The binder covers a surface of its target, a MaoC family dehydratase from Comamonadaceae, that centres on an exposed β-strand edge. A hydrophobic patch ringed by charged side chains lies at one end of this edge, and largely nonpolar helices lie alongside. The binder, a 94-residue minibinder, pairs a strand with the edge and lays its helices over the surroundings.

Target sequence: MIDKKHIGYAPPPILWDVEKGRIAFFAKVIGLTDPIHTDEAAAKAAGYRGIVAPPTFIFGAPGDSGETMKLIETLEIDLGKVLHGEQRFDFHAPVCAGDTLRFQSKVSDIYDKKGGALEFVVNGTKVTNQLGEHVADLHSVIVVRHG

Starting binder: MRRRIEASIEDDEEKLEELFDILDEIRELGSDSKDAVEILAFVNFLFVAMALEYEFASPEQMLAAAGVDLPESFAKLSPEEFELIRRAIEILFR

Co-folded model of the target and the binder:
Amino acid sequence: MIDKKHIGYAPPPILWDVEKGRIAFFAKVIGLTDPIHTDEAAAKAAGYRGIVAPPTFIFGAPGDSGETMKLIETLEIDLGKVLHGEQRFDFHAPVCAGDTLRFQSKVSDIYDKKGGALEFVVNGTKVTNQLGEHVADLHSVIVVRHG
Amino acid sequence: MRRRIEASIEDDEEKLEELFDILDEIRELGSDSKDAVEILAFVNFLFVAMALEYEFASPEQMLAAAGVDLPESFAKLSPEEFELIRRAIEILFR
């Protein structure tokens, strides 16, 4: 059982640069064809400050930073017993190439189901950009199987 | 103007059980399974994050995304680990 003292765990904020090459490749991989994701002139003509990231692109920051692995380590979770069970994004502003995003995460809840056979860790993240805008809120739930 | 995307597999008991079983199989392959587990975690997460918004067309597209985001880990996969990752992706798509 995960120690509930970790409710409220909040690692240092991470900074993540939004790079146009990564946006273009990600858009291609997931099948997006709108030129705002690949062509700076098209994005600016549409009113954006640069090439537009697909909304869920910002989820790459946890992978780049090692924050998710650090969370698993801090909570003493066996990585071989964890799956991602739920994800929610609330988007408030566009993300464009050249932005620097600040991710601030906190574990908001830890609970169990099936008599402790499954445990759930709820992690909430606030995302702001270099202009001080509130860009997104992320809500993630990981599922840990015991046994 | 708020926009919400959300997805969940936590109530799909059969899918969760099959995915946890693949994690067990990865761990049984050997002492250095960290990269394969990390790749599986990434693709599971990407699917949950993106299944409703972008309607991924194929397991191949999801595997390609993993190769972009975790290139060193992806390059280290053994053929057996790679096959287990492919099976996990196909379970996610069912």

All structures and changes in binding here are computed, by a model that scores predicted interfaces, and none is measured. Each step mutates the baseline, the best binder so far, and its mutations carry forward only if it is superior.

## Step 1: Positions 20, 37 and 44

With threonine in place of Phe20, methionine in place of Val37 and leucine in place of Asn44, the design is far inferior by the score. No reliable pose emerges. In the baseline, Phe20 lies against target Lys81, Val82, Leu83, Val143 and Arg145. Threonine is probably too small to cover that patch, though the other mutations may contribute.

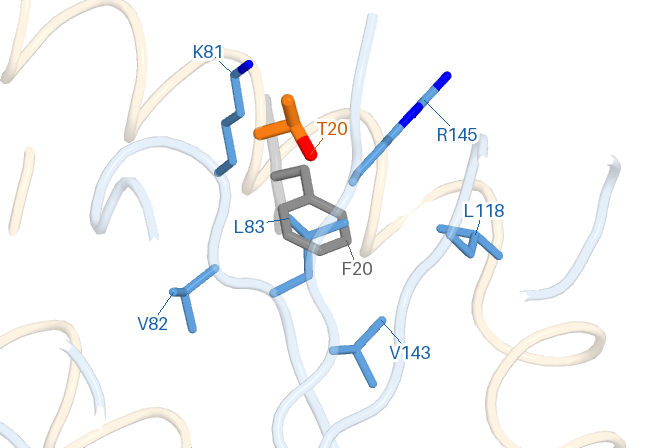
Threonine (orange) in place of Phe20 (gray), with target residues including Leu83, Val143 and Arg145 in blue. In every panel, a dashed line is a polar contact in that particular model; some don't hold up in repeat predictions, and the text doesn't count them.

## Step 2: Positions 27 and 61

Glutamate in place of Arg27 and arginine in place of Gln61 leave the score about level. Position 27 trades a salt bridge with target Asp78 for one with target Lys81, so either charge finds a partner. Position 61 loses its hydrogen bond to the backbone of target Val29.

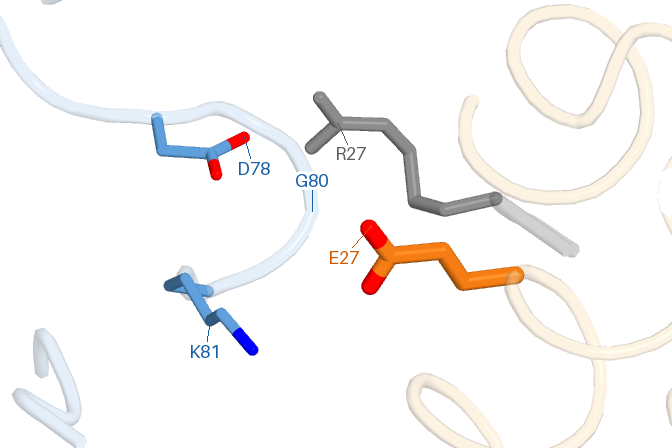
Glutamate in place of Arg27, near target Asp78 and Lys81.

## Step 3: Positions 45 and 61

Tyrosine in place of Phe45, with alanine in place of Gln61, scores much like the baseline. The ring still meets target Phe59 and His84 and adds a hydrogen bond to the former's backbone. The bond from position 61 again goes without net cost.

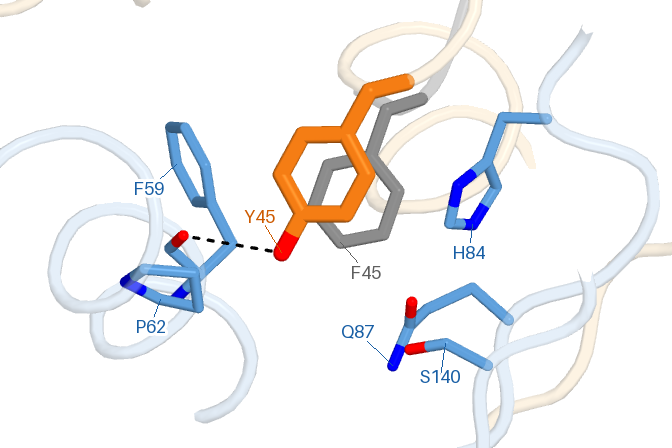
Tyrosine in place of Phe45, near target Phe59 and His84.

## Step 4: Positions 2, 16 and 44

Phenylalanine in place of Arg2, valine in place of Leu16 and serine in place of Asn44 make little difference to the score. Phe2 gains backbone pairing with target Phe91, while the shorter Ser44 loses the hydrogen bond to target His84. These effects may cancel, or both may be small.

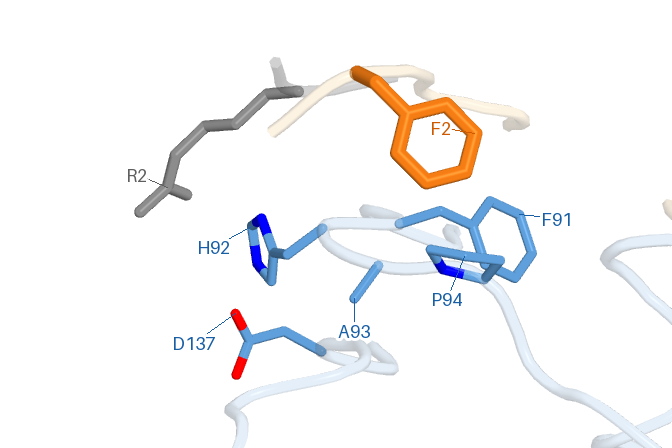
Phenylalanine in place of Arg2, near target Phe91, His92 and Ala93.

## Step 5: Positions 1, 19 and 56

Serine in place of Met1, arginine in place of Leu19 and asparagine in place of Phe56 prove inferior by the score. Two hydrophobic contacts fade: position 19 with target Leu83, and position 56 with target Ile30. Either loss could explain the result, since polar groups cover such surfaces poorly.

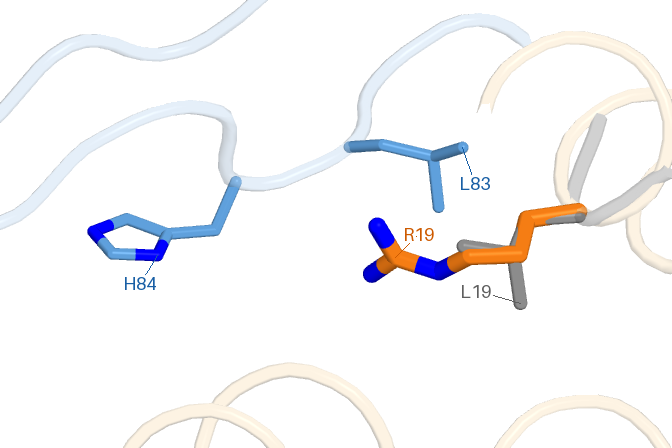
Arginine in place of Leu19, near target Leu83 and His84.

## Step 6: Positions 10 and 41

Lysine in place of Glu10 and leucine in place of Ala41 are superior by the score, and both join the baseline. Glu10 sits near the like-charged target Glu86; Lys10 forms a salt bridge with it and also reaches target Val141. Leu41 meets target Val82 and Leu83, where alanine has no stable contact. Both gains are plausible causes, and this step cannot separate them.

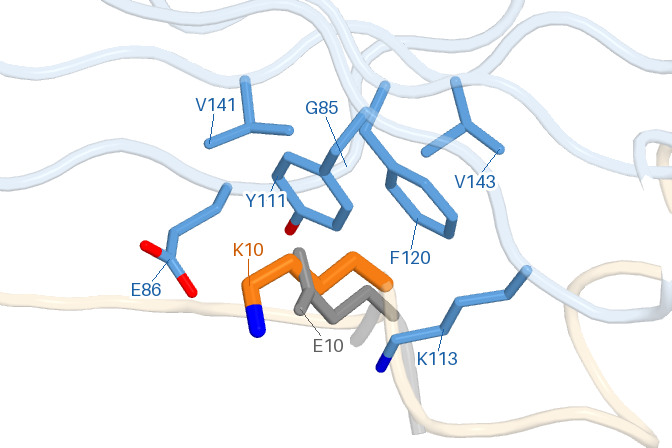
Lysine in place of Glu10, near target Glu86, Phe120 and Val141.

## Step 7: Positions 27 and 53

With lysine in place of Arg27 and aspartate in place of Glu53, the score holds about steady. Lysine preserves the salt bridge to target Asp78. The shorter aspartate only grazes target Thr56, against which glutamate rests.

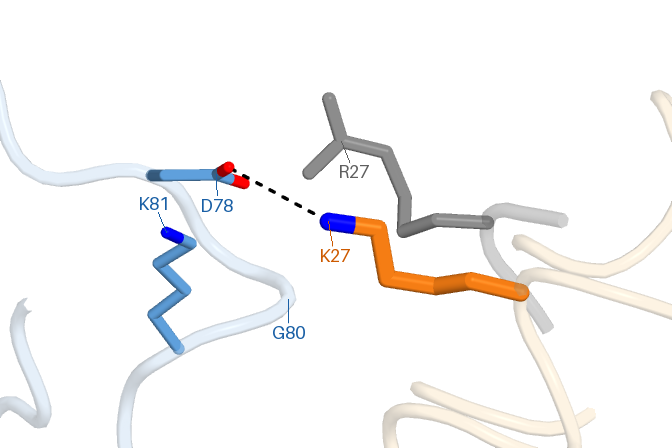
Lysine in place of Arg27, near target Asp78 and Gly80.

## Step 8: Positions 7, 27 and 53

Glutamate in place of Ala7, phenylalanine in place of Arg27 and serine in place of Glu53 roughly tie with the baseline. Position 7 keeps its backbone hydrogen bond to target Gln87. The salt bridge to target Asp78 and the contact with target Thr56 both vanish, suggesting that this baseline needs neither.

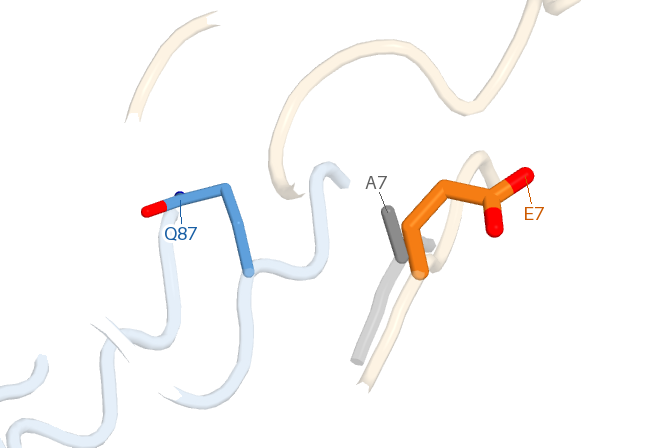
Glutamate in place of Ala7, near target Gln87.

## Step 9: Positions 16 and 56

A design with glutamate in place of Leu16 and asparagine in place of Phe56 is inferior by the score. Glu16 brings a charge to the fringe of the nonpolar patch around target Leu83. Asn56 again gives up target Ile30, which casts suspicion on that mutation without isolating it.

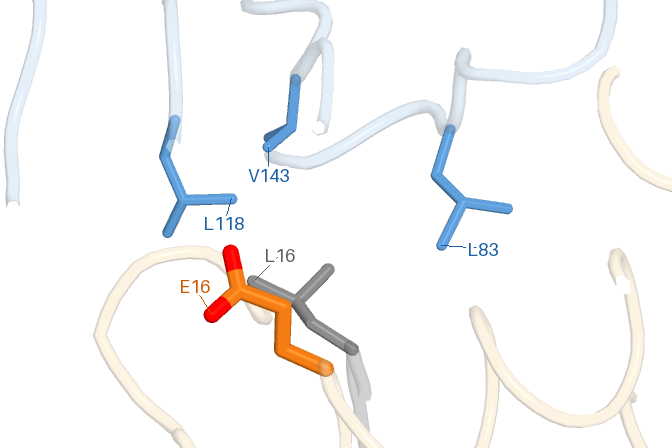
Glutamate in place of Leu16, near target Leu83, Leu118 and Val143.

## Step 10: Positions 3, 37 and 45

Lysine in place of Arg3, glutamine in place of Val37 and isoleucine in place of Phe45 give a design superior by the score, which becomes the baseline. Each keeps its position's contacts and adds packing: Lys3 against target Phe91, Gln37 against target Gly80, and Ile45 against target Thr68. A closer overall fit is the likely reason.

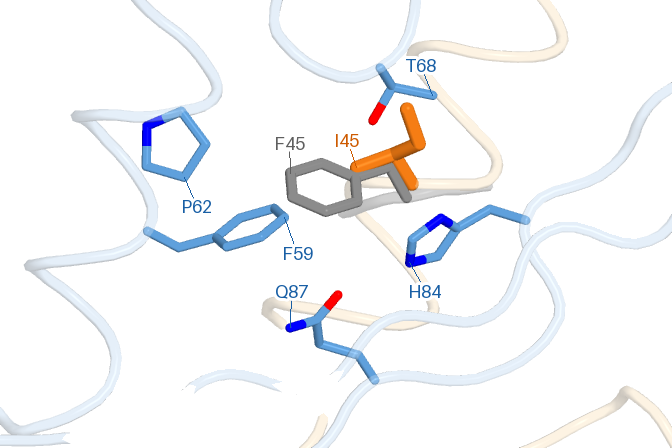
Isoleucine in place of Phe45, near target Phe59, Thr68 and His84.

## Step 11: Positions 20 and 24

Leucine in place of Phe20, paired with asparagine in place of Asp24, is inferior by the score. Leucine retains target Leu83 and Arg145 but misses the rest of the ring's patch, so hydrophobicity alone may not suffice. Neutral Asn24 also forfeits the salt bridge to target Arg145.

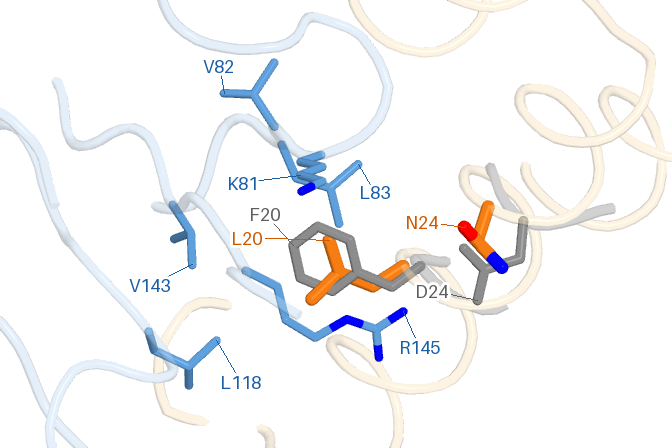
Leucine in place of Phe20 and asparagine in place of Asp24, near target Leu83 and Arg145.

## Step 12: Positions 44, 49 and 54

Serine in place of Asn44, leucine in place of Ala49 and glutamine in place of Tyr54 make the design far inferior by the score. The model cannot place the binder with confidence. In the baseline, Ala49 sits against target Phe59 and Gln87, and Tyr54 covers target Phe26, Ile30 and Leu32. Since step 4 tolerates Ser44, crowding at 49 or loss of the ring at 54 seems likelier.

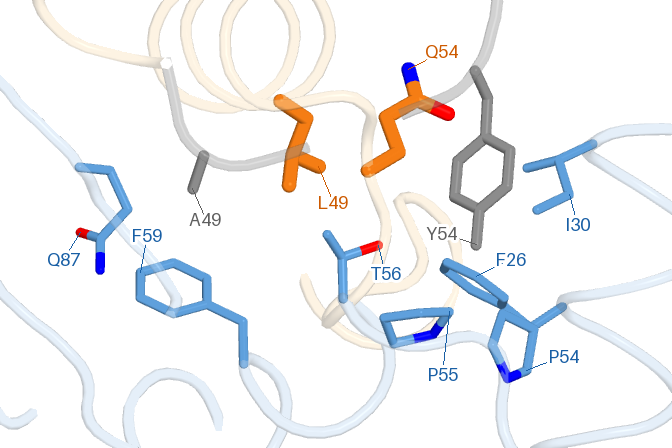
Glutamine in place of Tyr54 and leucine in place of Ala49, laid onto the baseline's pose near target Phe26, Ile30, Phe59 and Gln87.

## Step 13: Positions 11 and 40

With isoleucine in place of Asp11 and glycine in place of Leu40, the result is far inferior by the score. The salt bridge from Asp11 to target Lys113 disappears, and the binder's strand slips by two residues, so that Ile5 replaces Lys3 opposite target Phe91. Leu40 makes little contact, but glycine may destabilize its helix.

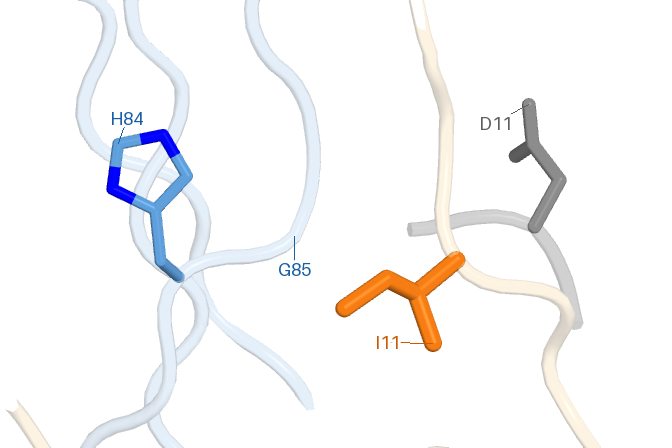
Isoleucine in place of Asp11, near target His84 and Gly85, with the old binder laid onto the new pose.

## Step 14: Positions 24 and 44

Serine in place of Asp24 and glutamine in place of Asn44 come out inferior by the score. Gln44 keeps the hydrogen bond to target His84, whereas Ser24 cannot form the salt bridge to target Arg145. That loss, shared with step 11, is a plausible cause, although the longer glutamine may also disturb nearby packing.

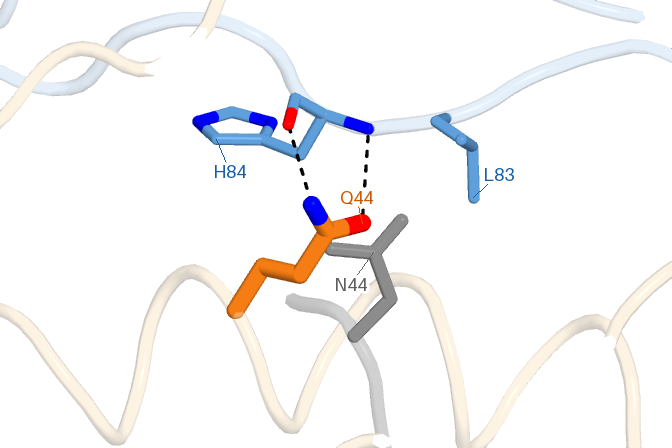
Glutamine in place of Asn44, near target Leu83 and His84.

## Step 15: Positions 6, 10 and 44

Tyrosine in place of Glu6, glutamate in place of Lys10 and histidine in place of Asn44 are together inferior by the score. Tyr6 adds a hydrogen bond to target Glu86, and His44 keeps its bond to target His84. Glu10 finds target Tyr111 and Lys113 but again faces the negative target Glu86. This fits a preference for lysine, though the bulkier His44 may share the blame.

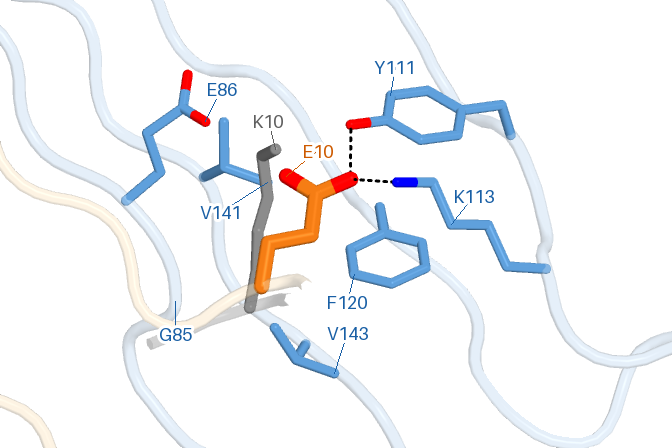
Glutamate in place of Lys10, near target Glu86, Tyr111 and Lys113.

## Step 16: Positions 1, 8 and 20

Putting tyrosine in place of Met1, lysine in place of Ser8 and glutamine in place of Phe20 leaves the design far inferior by the score. Lys8 loses serine's hydrogen bonds to target Gly85 and Glu86. Gln20 bonds to the backbone of target Gly80 but abandons most of the hydrophobic patch, again suggesting that the ring matters.

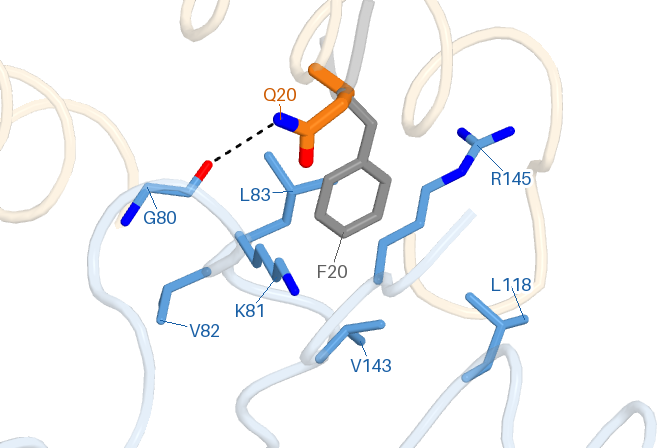
Glutamine in place of Phe20, near target Gly80, Leu83 and Arg145.

## Step 17: Positions 2 and 54

Proline in place of Arg2 and glutamine in place of Tyr54 score on a par with the baseline. Pro2 lets go of target His92. Gln54 loses target Phe26 and Leu32 but stays against target Ile30 and hydrogen-bonds to its backbone. This tolerance makes Leu49 the main suspect in step 12.

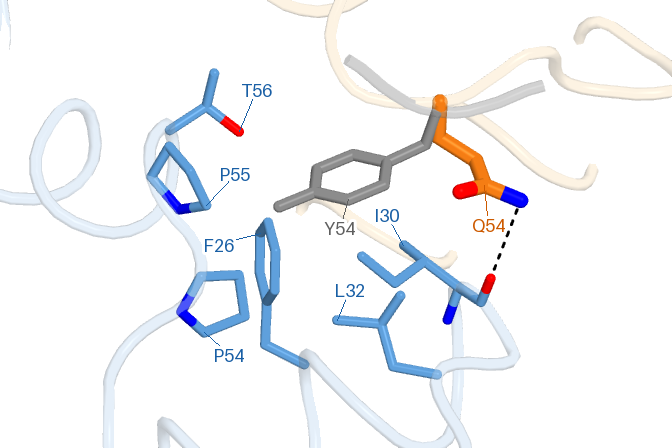
Glutamine in place of Tyr54, near target Phe26, Ile30 and Leu32.

## Step 18: Positions 1, 7 and 53

With phenylalanine in place of Met1, valine in place of Ala7 and serine in place of Glu53, the design is inferior by the score. Phe1 reaches target Ala93 and Pro94, and Val7 keeps its backbone pairing. Step 8 tolerates Ser53, but in this baseline Glu53 hydrogen-bonds to target Thr56, so there may be more to lose. The other mutations cannot be excluded.

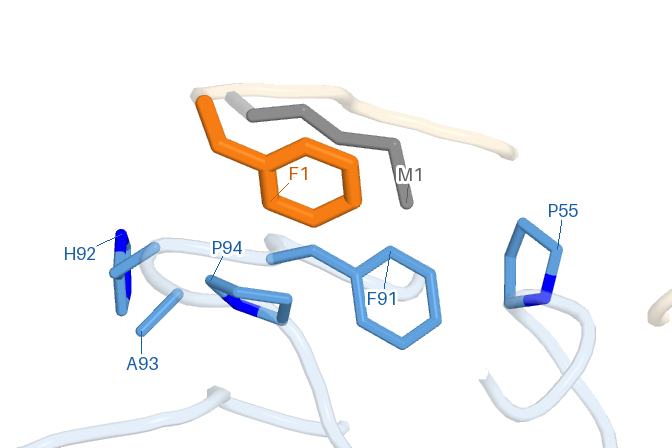
Phenylalanine in place of Met1, near target Ala93 and Pro94.

## What the target wants

The best design comes from step 10 and is far superior to the start by the score. It carries Lys3, Lys10, Gln37, Leu41 and Ile45, and its interface is predicted with confidence.

Final binder: MRKRIEASIKDDEEKLEELFDILDEIRELGSDSKDAQEILLFVNILFVAMALEYEFASPEQMLAAAGVDLPESFAKLSPEEFELIRRAIEILFR

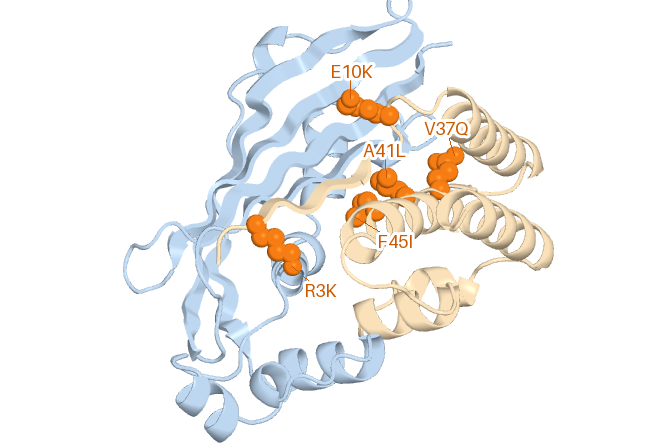
The final complex, with the target pale blue, the binder pale orange and side chains that differ from the start as orange spheres.

The predictions favor keeping binder residues 3 to 10 paired, in register, with the target edge from Gly85 to Phe91. Beside target Glu86 they favor a small hydrogen-bonding residue at 8 and a positive charge at 10. Acids at 11 and 24 appear to suit target Lys113 and Arg145.

They also favor hydrophobic cover: an aromatic ring at 20 with leucines at 19 and 41 around target Leu83, isoleucine at 45 against target Phe59, and phenylalanine at 56 against target Ile30. Binder positions 2, 27 and 61 accept varied chemistry.

The predictions discourage smaller or polar residues at 20 and 56, bulk at 49, charges at 16 and 19, and glycine at 40. Because every step combines mutations, each of these preferences remains an inference.